# Side-chain swaps in a nanobody against an LprI domain protein

The target was the lysozyme inhibitor LprI N-terminal domain-containing protein from Betaproteobacteria.

Target sequence: MSAEFEYIAVDLDNDQKKLILKLASLWVRDEVTQADLNNNRKKWIRFRKYALSEVAGELAYYLNRSKNAYQSAYLDELIEHLEAYL

Starting nanobody, numbered sequentially along the chain: EVQLVESGGGLVRAGGSLRLSCAASLRSSDLIIVAMGWFRQDPGKEREFVAAIVWSRGRTSYPDSVKGRFTISKDNARNAVYLQMNNLKPEDTAVYYCAVNLLDLDTLSWYWYWGQGTQVTVSS

Predicted starting complex, target first:
Amino acid sequence: MSAEFEYIAVDLDNDQKKLILKLASLWVRDEVTQADLNNNRKKWIRFRKYALSEVAGELAYYLNRSKNAYQSAYLDELIEHLEAYL
Amino acid sequence: EVQLVESGGGLVRAGGSLRLSCAASLRSSDLIIVAMGWFRQDPGKEREFVAAIVWSRGRTSYPDSVKGRFTISKDNARNAVYLQMNNLKPEDTAVYYCAVNLLDLDTLSWYWYWGQGTQVTVSS
Repeated sequence: MSAEFEYIAVDLDNDQKKLILKLASLWVRDEVTQADLNNNRKKWIRFRKYALSEVAGELAYYLNRSKNAYQSAYLDELIEHLEAYL
Repeated sequence: EVQLVESGGGLVRAGGSLRLSCAASLRSSDLIIVAMGWFRQDPGKEREFVAAIVWSRGRTSYPDSVKGRFTISKDNARNAVYLQMNNLKPEDTAVYYCAVNLLDLDTLSWYWYWGQGTQVTVSS
């Protein structure tokens, strides 16, 4: 399995990119990933596989502490979307 | 920092259809839309949930009173939500309020913002 050193391209809108940068900043420090996340014209965001997995885990941390049904649904849907690429 | 522009209300006969529209204007890049929807209210009564759509992948929710007759949809490019109301009944007469659920990324606060409402009247 050589994919751990390759990038996975994930379809994200600009609001999802902002949320990931805010909530999962530790896991997206790779220069390529950072550049993609900060480019409003880029829809396909390149992640290392391990980083994408950690982002999903960080969002799950917030999901598990959410007290708002719409916040929970939003995070759950985003996590499922990210996990579909893993 | 938020404006909601509601439209599409009016007078219609029972059995008819109307389509409500609501567009959100966000003046801050630190706000993201989590969900949008509608509530309705008759004078002297409490607001009733009508429909909502989660902004990420479009999960919808409806109460039994409108399920099968009302359909909510979204347009991400316009930050807009639409409510198609079919087979309208006199009991659907109400003021319909657009609502948006927001996350403020600066404060990590989650809250609802409400429109001014649009009248829907269904005559017998």

All structures and binding outcomes here were predicted by computer, not measured.

## S29->K

The nanobody's S29, in CDR1, made a backbone hydrogen bond to the target's K18. Given S29->K, the variant was expected to bind about as well as the parent sequence, and the swap was not kept. Lysine made the same bond, which probably depended little on the side chain.

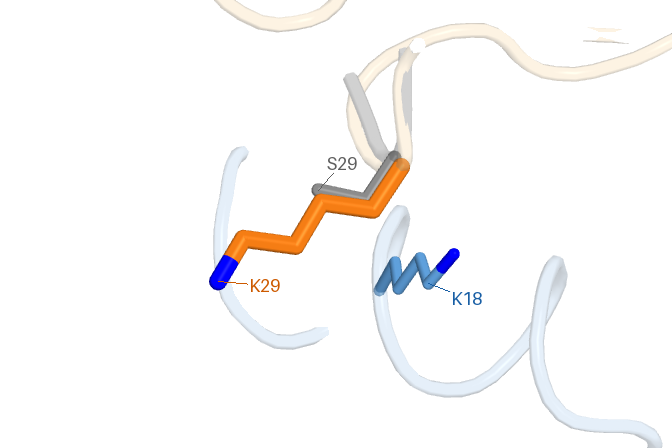
S29->K beside the target's K18, with the old side chain in gray, the new one in orange and target residues in blue. In every panel, a dashed line is a polar contact in that particular model; the discussion ignores those that don't recur across predictions.

## S56->Y

In CDR2, S56 rested against the target's Y74 and hydrogen-bonded to E77. Judged against the parent sequence, the S56->Y variant's predicted hold was firmer, and it became the new parent.

Tyrosine gave up the bond to E77 but touched the target's Q16, Y74, E77, L78 and H81, and hydrogen-bonded to H81. The large ring likely filled space that serine had left empty, outweighing a lost contact between the binder's L105 and the target's L19.

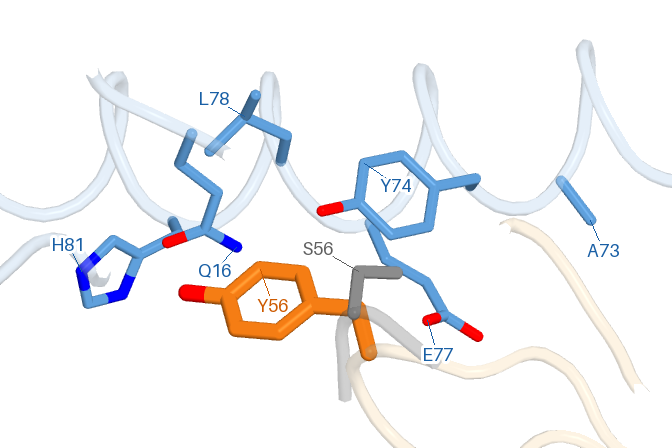
S56->Y with the target's Q16, A73, Y74, E77, L78 and H81.

## I33->T/G58->W

I33 in CDR1 only grazed the target's Y74, and G58 in CDR2 only grazed E77. The computed call for I33->T/G58->W was that binding went sharply down. Threonine still brushed Y74, while tryptophan found no stable partner. These contacts did not explain the drop, and neither swap could be singled out.

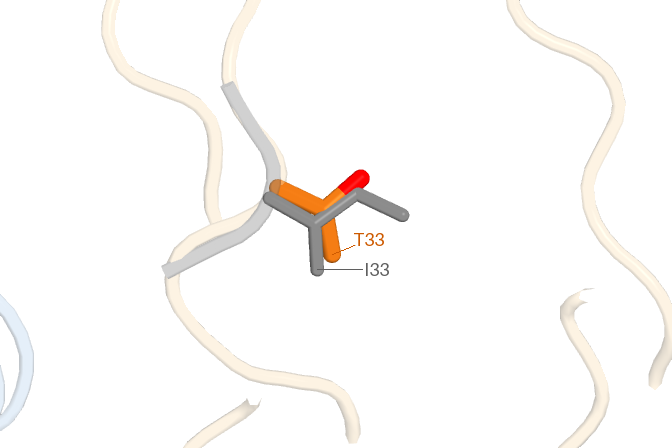
The I33->T swap, with no target residue near enough to draw.

## V34->T/Y56->N

V34 in CDR1 lay against the target's Y70 and Y74, while the binder's Y56 spanned the patch from Q16 to H81. According to the structural model, V34->T/Y56->N greatly decreased binding.

Threonine kept Y74 but lost Y70. Asparagine hydrogen-bonded to the target's Q16 and the backbone of Y74 but no longer reached L78 or H81. The binder's R57 also traded a hydrogen bond to H81 for a salt bridge with E80. The new polar contacts apparently could not replace the lost packing, though each swap's share was unclear.

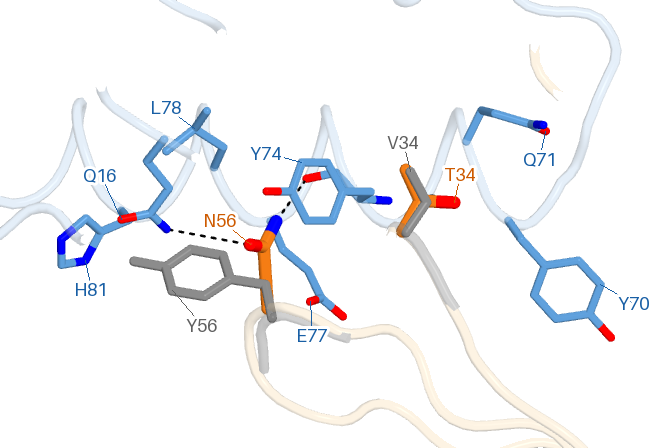
V34->T/Y56->N with the target's Q16, Y70, Q71, Y74, E77, L78 and H81.

## G58->R

The binder's G58 had only a glancing contact with the target's E77. Honestly, the G58->R mutant looked like a big step backward in the prediction.

Despite the acidic residue nearby, arginine made no lasting target contact, and the binder's V54 lost touch with E77. Glycine allows backbone angles that other residues resist, so CDR2 may have needed it to turn properly. That would also fit the earlier variant with tryptophan here.

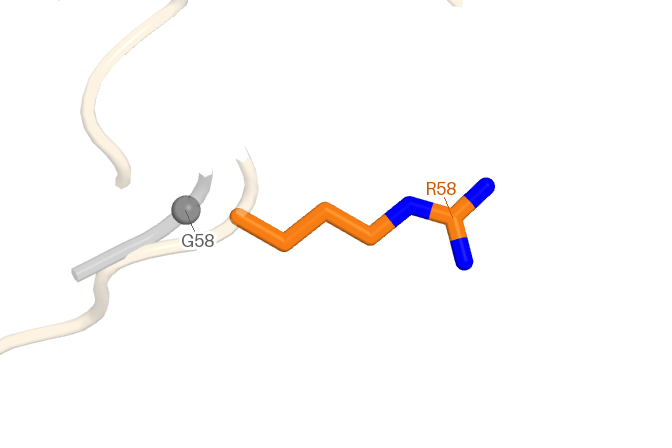
The G58->R swap, with no target residue close enough to show.

## V34->N

The binder's V34 sat against two target rings, Y70 and Y74. Given V34->N alone, the variant was expected to fall far short of the parent sequence in binding. The model could not place this nanobody with confidence, so there were no reliable contacts to read. A polar group may be poorly tolerated against those rings, consistent with the earlier variant carrying threonine.

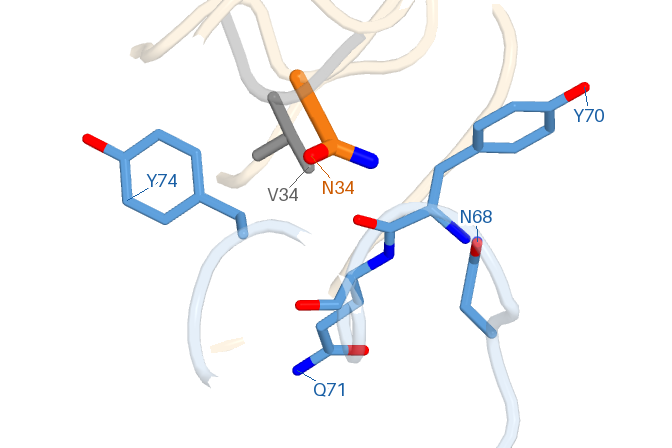
V34->N with the target's N68, Y70, Q71 and Y74.

## Y56->N/R59->K

In CDR2, Y56 covered its broad patch and R59 formed salt bridges with the target's D76 and E77. Judged against the parent sequence, the Y56->N/R59->K variant's modelled grip was looser.

Asparagine hydrogen-bonded to the target's Q16 and Y74 but again missed L78 and H81. Lysine made only a backbone hydrogen bond to E77, perhaps because it lacked arginine's reach and forked tip. Either the missing ring or the missing salt bridges could have been responsible.

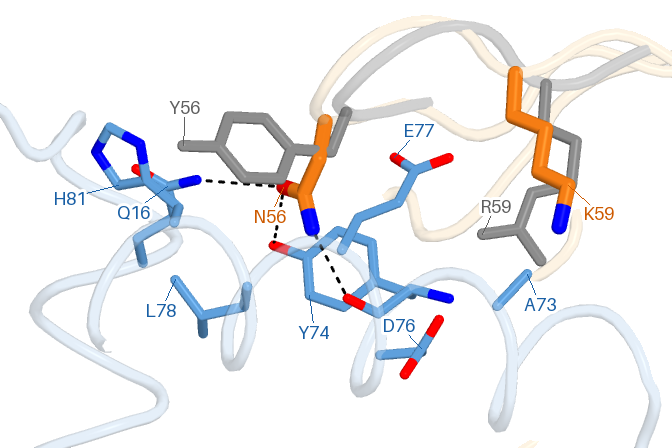
Y56->N/R59->K with the target's Q16, A73, Y74, D76, E77, L78 and H81.

## R57->K

R57 in CDR2 leaned on the target's E77 and H81, with a backbone hydrogen bond to the first and another hydrogen bond to the second. The predicted call for R57->K was that binding went up, and this variant became the parent sequence.

Lysine kept all those contacts, and the binder's R59 gained a backbone hydrogen bond to the target's E77. The slimmer side chain may have let the loop settle more comfortably, although the contacts changed too little to be sure.

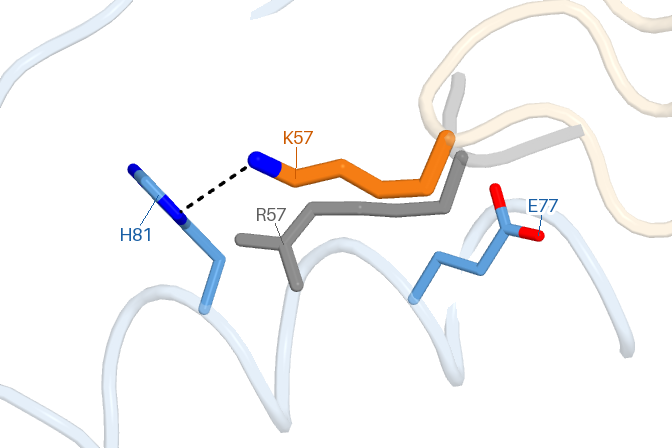
R57->K with the target's E77 and H81.

## I33->F

The binder's I33 made only faint contact with the target's D15 and Y74. According to the structural model, I33->F decreased binding severely. Phenylalanine brushed the same two residues, so the contacts offered no explanation. Isoleucine may have supported the shape of CDR1 in a way that neither a bulky ring nor the smaller threonine could.

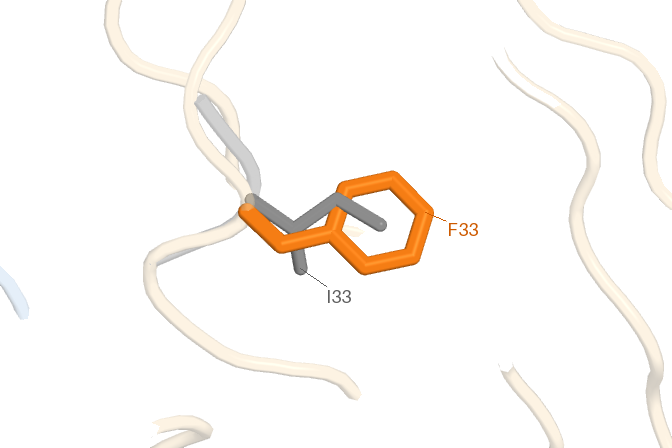
The I33->F swap, with no target residue within drawing range.

## L108->P

L108 in CDR3 nestled against the target's K22 and L23. Honestly, the L108->P mutant looked like a step backward in predicted binding.

Proline hardly reached either residue. The binder's L103 picked up the target's L19, but R59 lost its backbone bond to E77. Proline's compact ring was probably too short for this nonpolar spot, and it may also have constrained the loop.

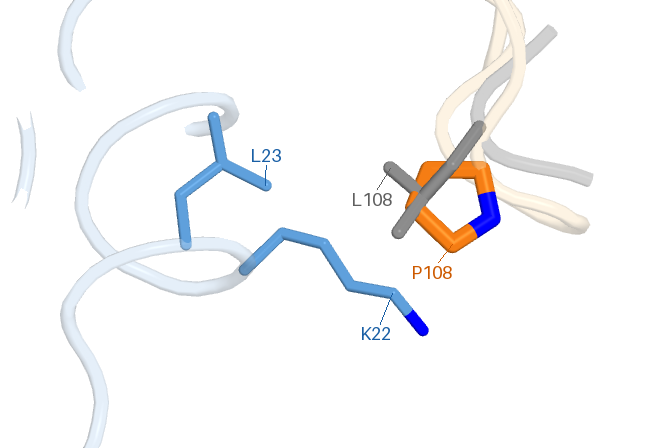
L108->P with the target's K22 and L23.

## I32->H

I32 in CDR1 was in contact with the target's D15 and L19. Given I32->H, the variant was expected to bind far less well than the parent sequence.

Histidine kept both contacts and added the target's Y74, including a hydrogen bond. However, the binder's S29 and R59 lost their backbone bonds to K18 and E77. The flat, polar ring may have fitted poorly enough to shift the binder, a cost its extra contacts could not repay.

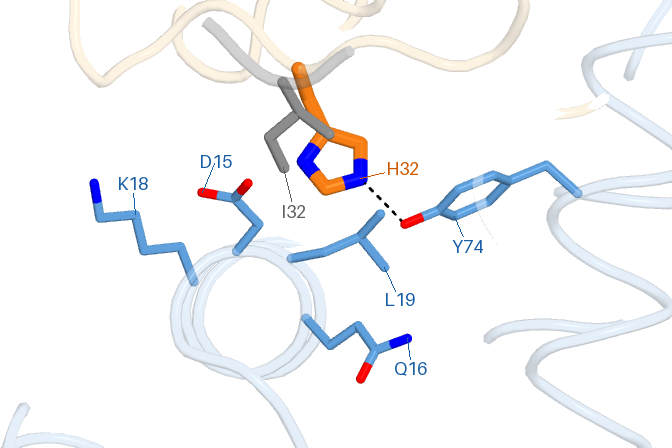
I32->H with the target's D15, Q16, K18, L19 and Y74.

## Y56->I

The binder's Y56 touched the target's Q16, Y74, E77, L78 and H81, with a hydrogen bond to the last. Judged against the parent sequence, the Y56->I variant's computed hold was much looser.

Isoleucine kept Y74, E77 and L78 but reached neither Q16 nor H81. The binder's K57 also lost its hydrogen bond to H81, gaining a salt bridge with E80. Being hydrophobic was apparently not enough here. Like serine and asparagine, isoleucine lacked tyrosine's length and broad face.

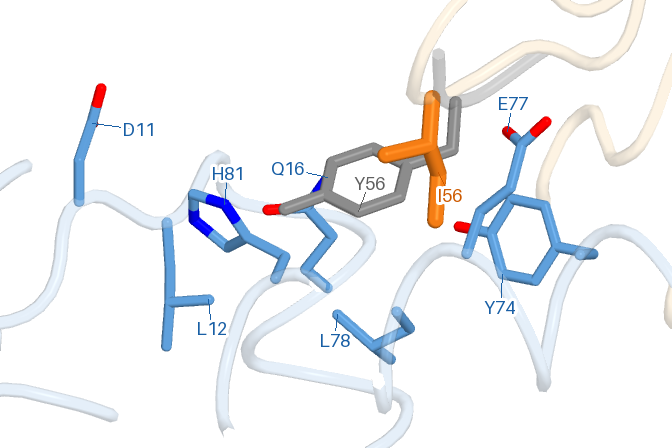
Y56->I with target residues including Q16, Y74, E77, L78 and H81.

## I32->T

The binder's I32 rested on the target's D15 and L19. The model's call for I32->T was that binding went steeply down. Threonine lost L19 and only skimmed D15 and Y74, while the binder's L105 came away from the target's K22. Together with the histidine result, this suggested a need for a nonpolar side chain of about isoleucine's size.

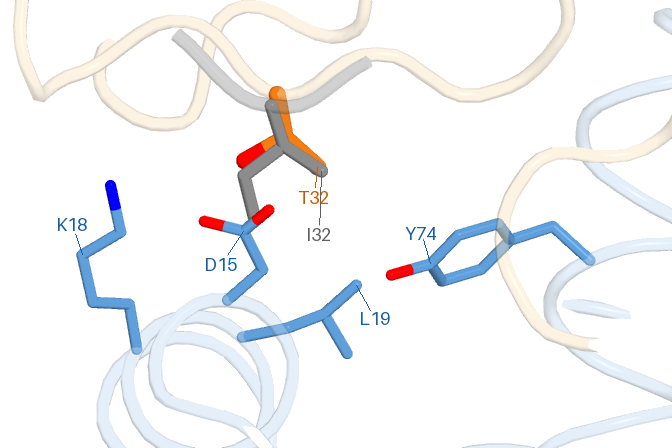
I32->T with the target's D15, K18, L19 and Y74.

## K57->G

The binder's K57 lay along the target's E77 and H81 and hydrogen-bonded to both. According to the structural model, K57->G decreased binding.

Glycine retained only a trace of contact with E77. The binder's V54 lost its contact with that residue too, and R59 lost its backbone bond to it. A long side chain, whether lysine or arginine, probably helped seat the whole loop on this helix.

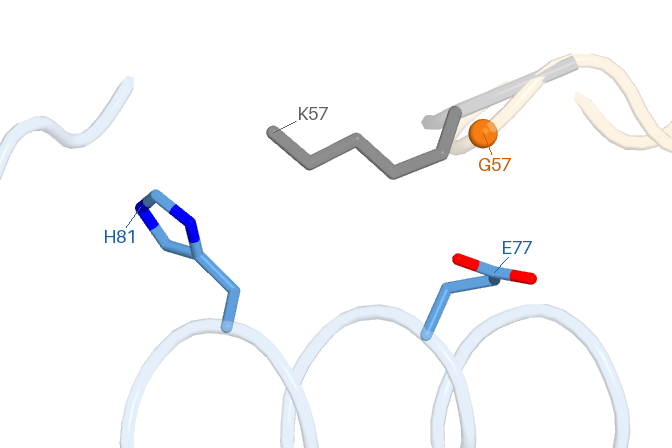
K57->G with the target's E77 and H81.

## A52->W/W112->Y

A52 in CDR2 and W112 in CDR3 both touched the target's Y70. Honestly, the A52->W/W112->Y mutant looked like a setback in the model. Both new residues still met Y70, so the contacts did not account for it. Crowding at position 52 and a smaller ring at 112 were both plausible causes, but neither swap was tried alone.

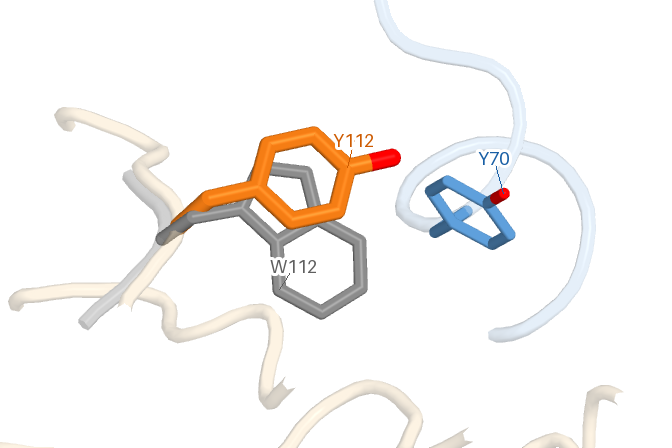
W112->Y with the target's Y70.

## W110->S

W110 in CDR3 lay against the target's Q71 and hydrogen-bonded to it. Given W110->S, the variant was expected to roughly equal the parent sequence in binding, and the parent stayed unchanged.

Serine also bonded to Q71 and touched the target's N68, while the binder's N101 settled against Y70. Meanwhile, the binder's L105 lost its contacts with K22, and K57 its hydrogen bond to H81. Gains and losses may have cancelled, suggesting that the large ring was dispensable.

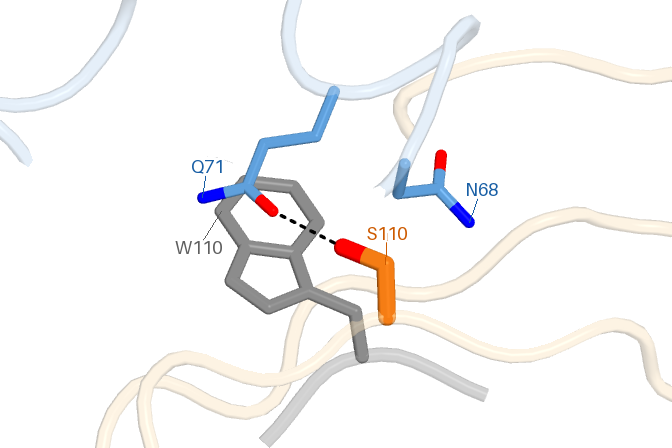
W110->S with the target's N68 and Q71.

## N101->L/L108->I

In CDR3, N101 only brushed the target's N68 and Y70, while L108 sat against K22 and L23. Judged against the parent sequence, the N101->L/L108->I variant's predicted hold was firmer, and both swaps were carried forward.

L101 now pressed against the target's Y70, as did the binder's framework residue F49, although V34 lost that contact. I108 kept only the target's L23. The binder's L103 gained L19, and L105 lost its backbone bond to K22. A better nonpolar surround for Y70 was a plausible reason, but neither swap could be credited alone.

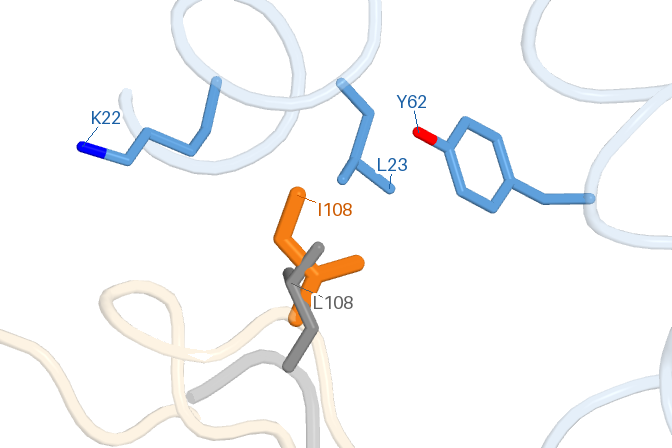
L108->I with the target's K22, L23 and Y62.

## L101->P

The binder's L101 lay against the target's Y70. The computed call for L101->P was that binding went far down, so leucine stayed.

Proline still touched Y70, and the binder's V34, W55 and W110 gained contacts with the target's Y70, Y74 and Q71, respectively. However, the binder's F49 lost Y70. Proline restricts the backbone and has no amide hydrogen, so it may have distorted the base of CDR3 in a way that asparagine and leucine did not.

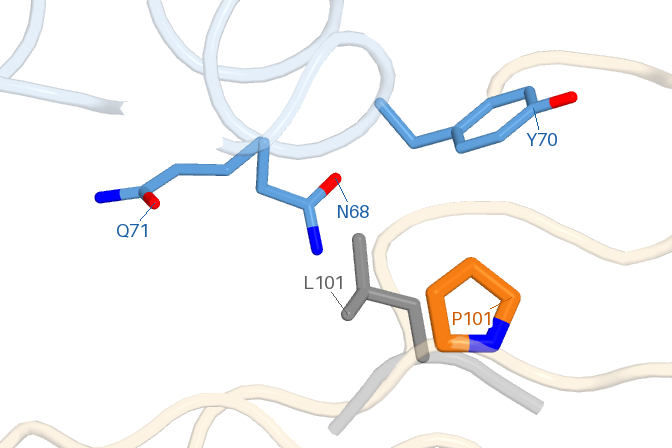
L101->P with the target's N68, Y70 and Q71.

## The resulting design

The best design carried S56->Y/R57->K/N101->L/L108->I. It was predicted to bind far better than the starting nanobody, with a confidently modelled interface.

Its sequence: EVQLVESGGGLVRAGGSLRLSCAASLRSSDLIIVAMGWFRQDPGKEREFVAAIVWYKGRTSYPDSVKGRFTISKDNARNAVYLQMNNLKPEDTAVYYCAVLLLDLDTISWYWYWGQGTQVTVSS

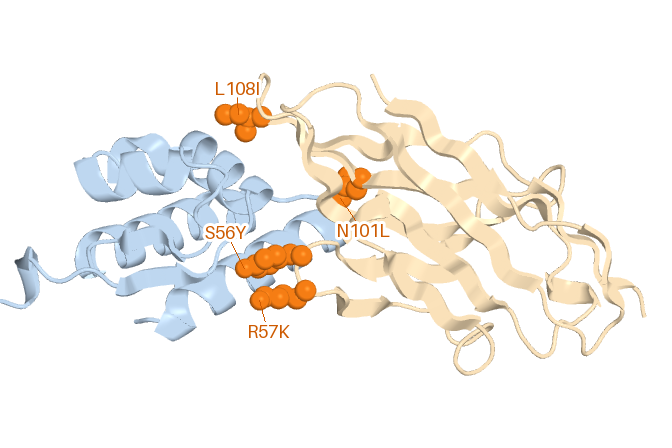
The whole final complex, with the target in pale blue, the binder in pale orange and the side chains changed from the start as orange spheres.

## What this target wants from a binder

The predictions favored nonpolar packing around the target's two tyrosines. Y70 was surrounded by the binder's A35, F49, A52, L101 and W112, while Y74 met V34, V54 and Y56. On the target's D15 to L23 stretch, they favored aliphatic side chains, with I32 against D15 and L19, supported by L103, L105 and I108.

Along the target's D76 to H81 stretch, the preferred CDR2 had a tyrosine at 56 long enough to span Q16 and H81, and lysine at 57. It also kept R59 paired with D76 and E77, although that arginine was never changed alone. Binder positions 29 and 110 each tolerated a very different residue.

The predictions argued against polar residues at binder positions 32 and 34, smaller ones at 56, glycine at 57, and proline at 101 or 108. They also favored leaving I33 and G58 alone, even though both had little contact with the target. Extra hydrogen bonds did not rescue predicted binding when a swap seemed to spoil the packing or the shape of a loop.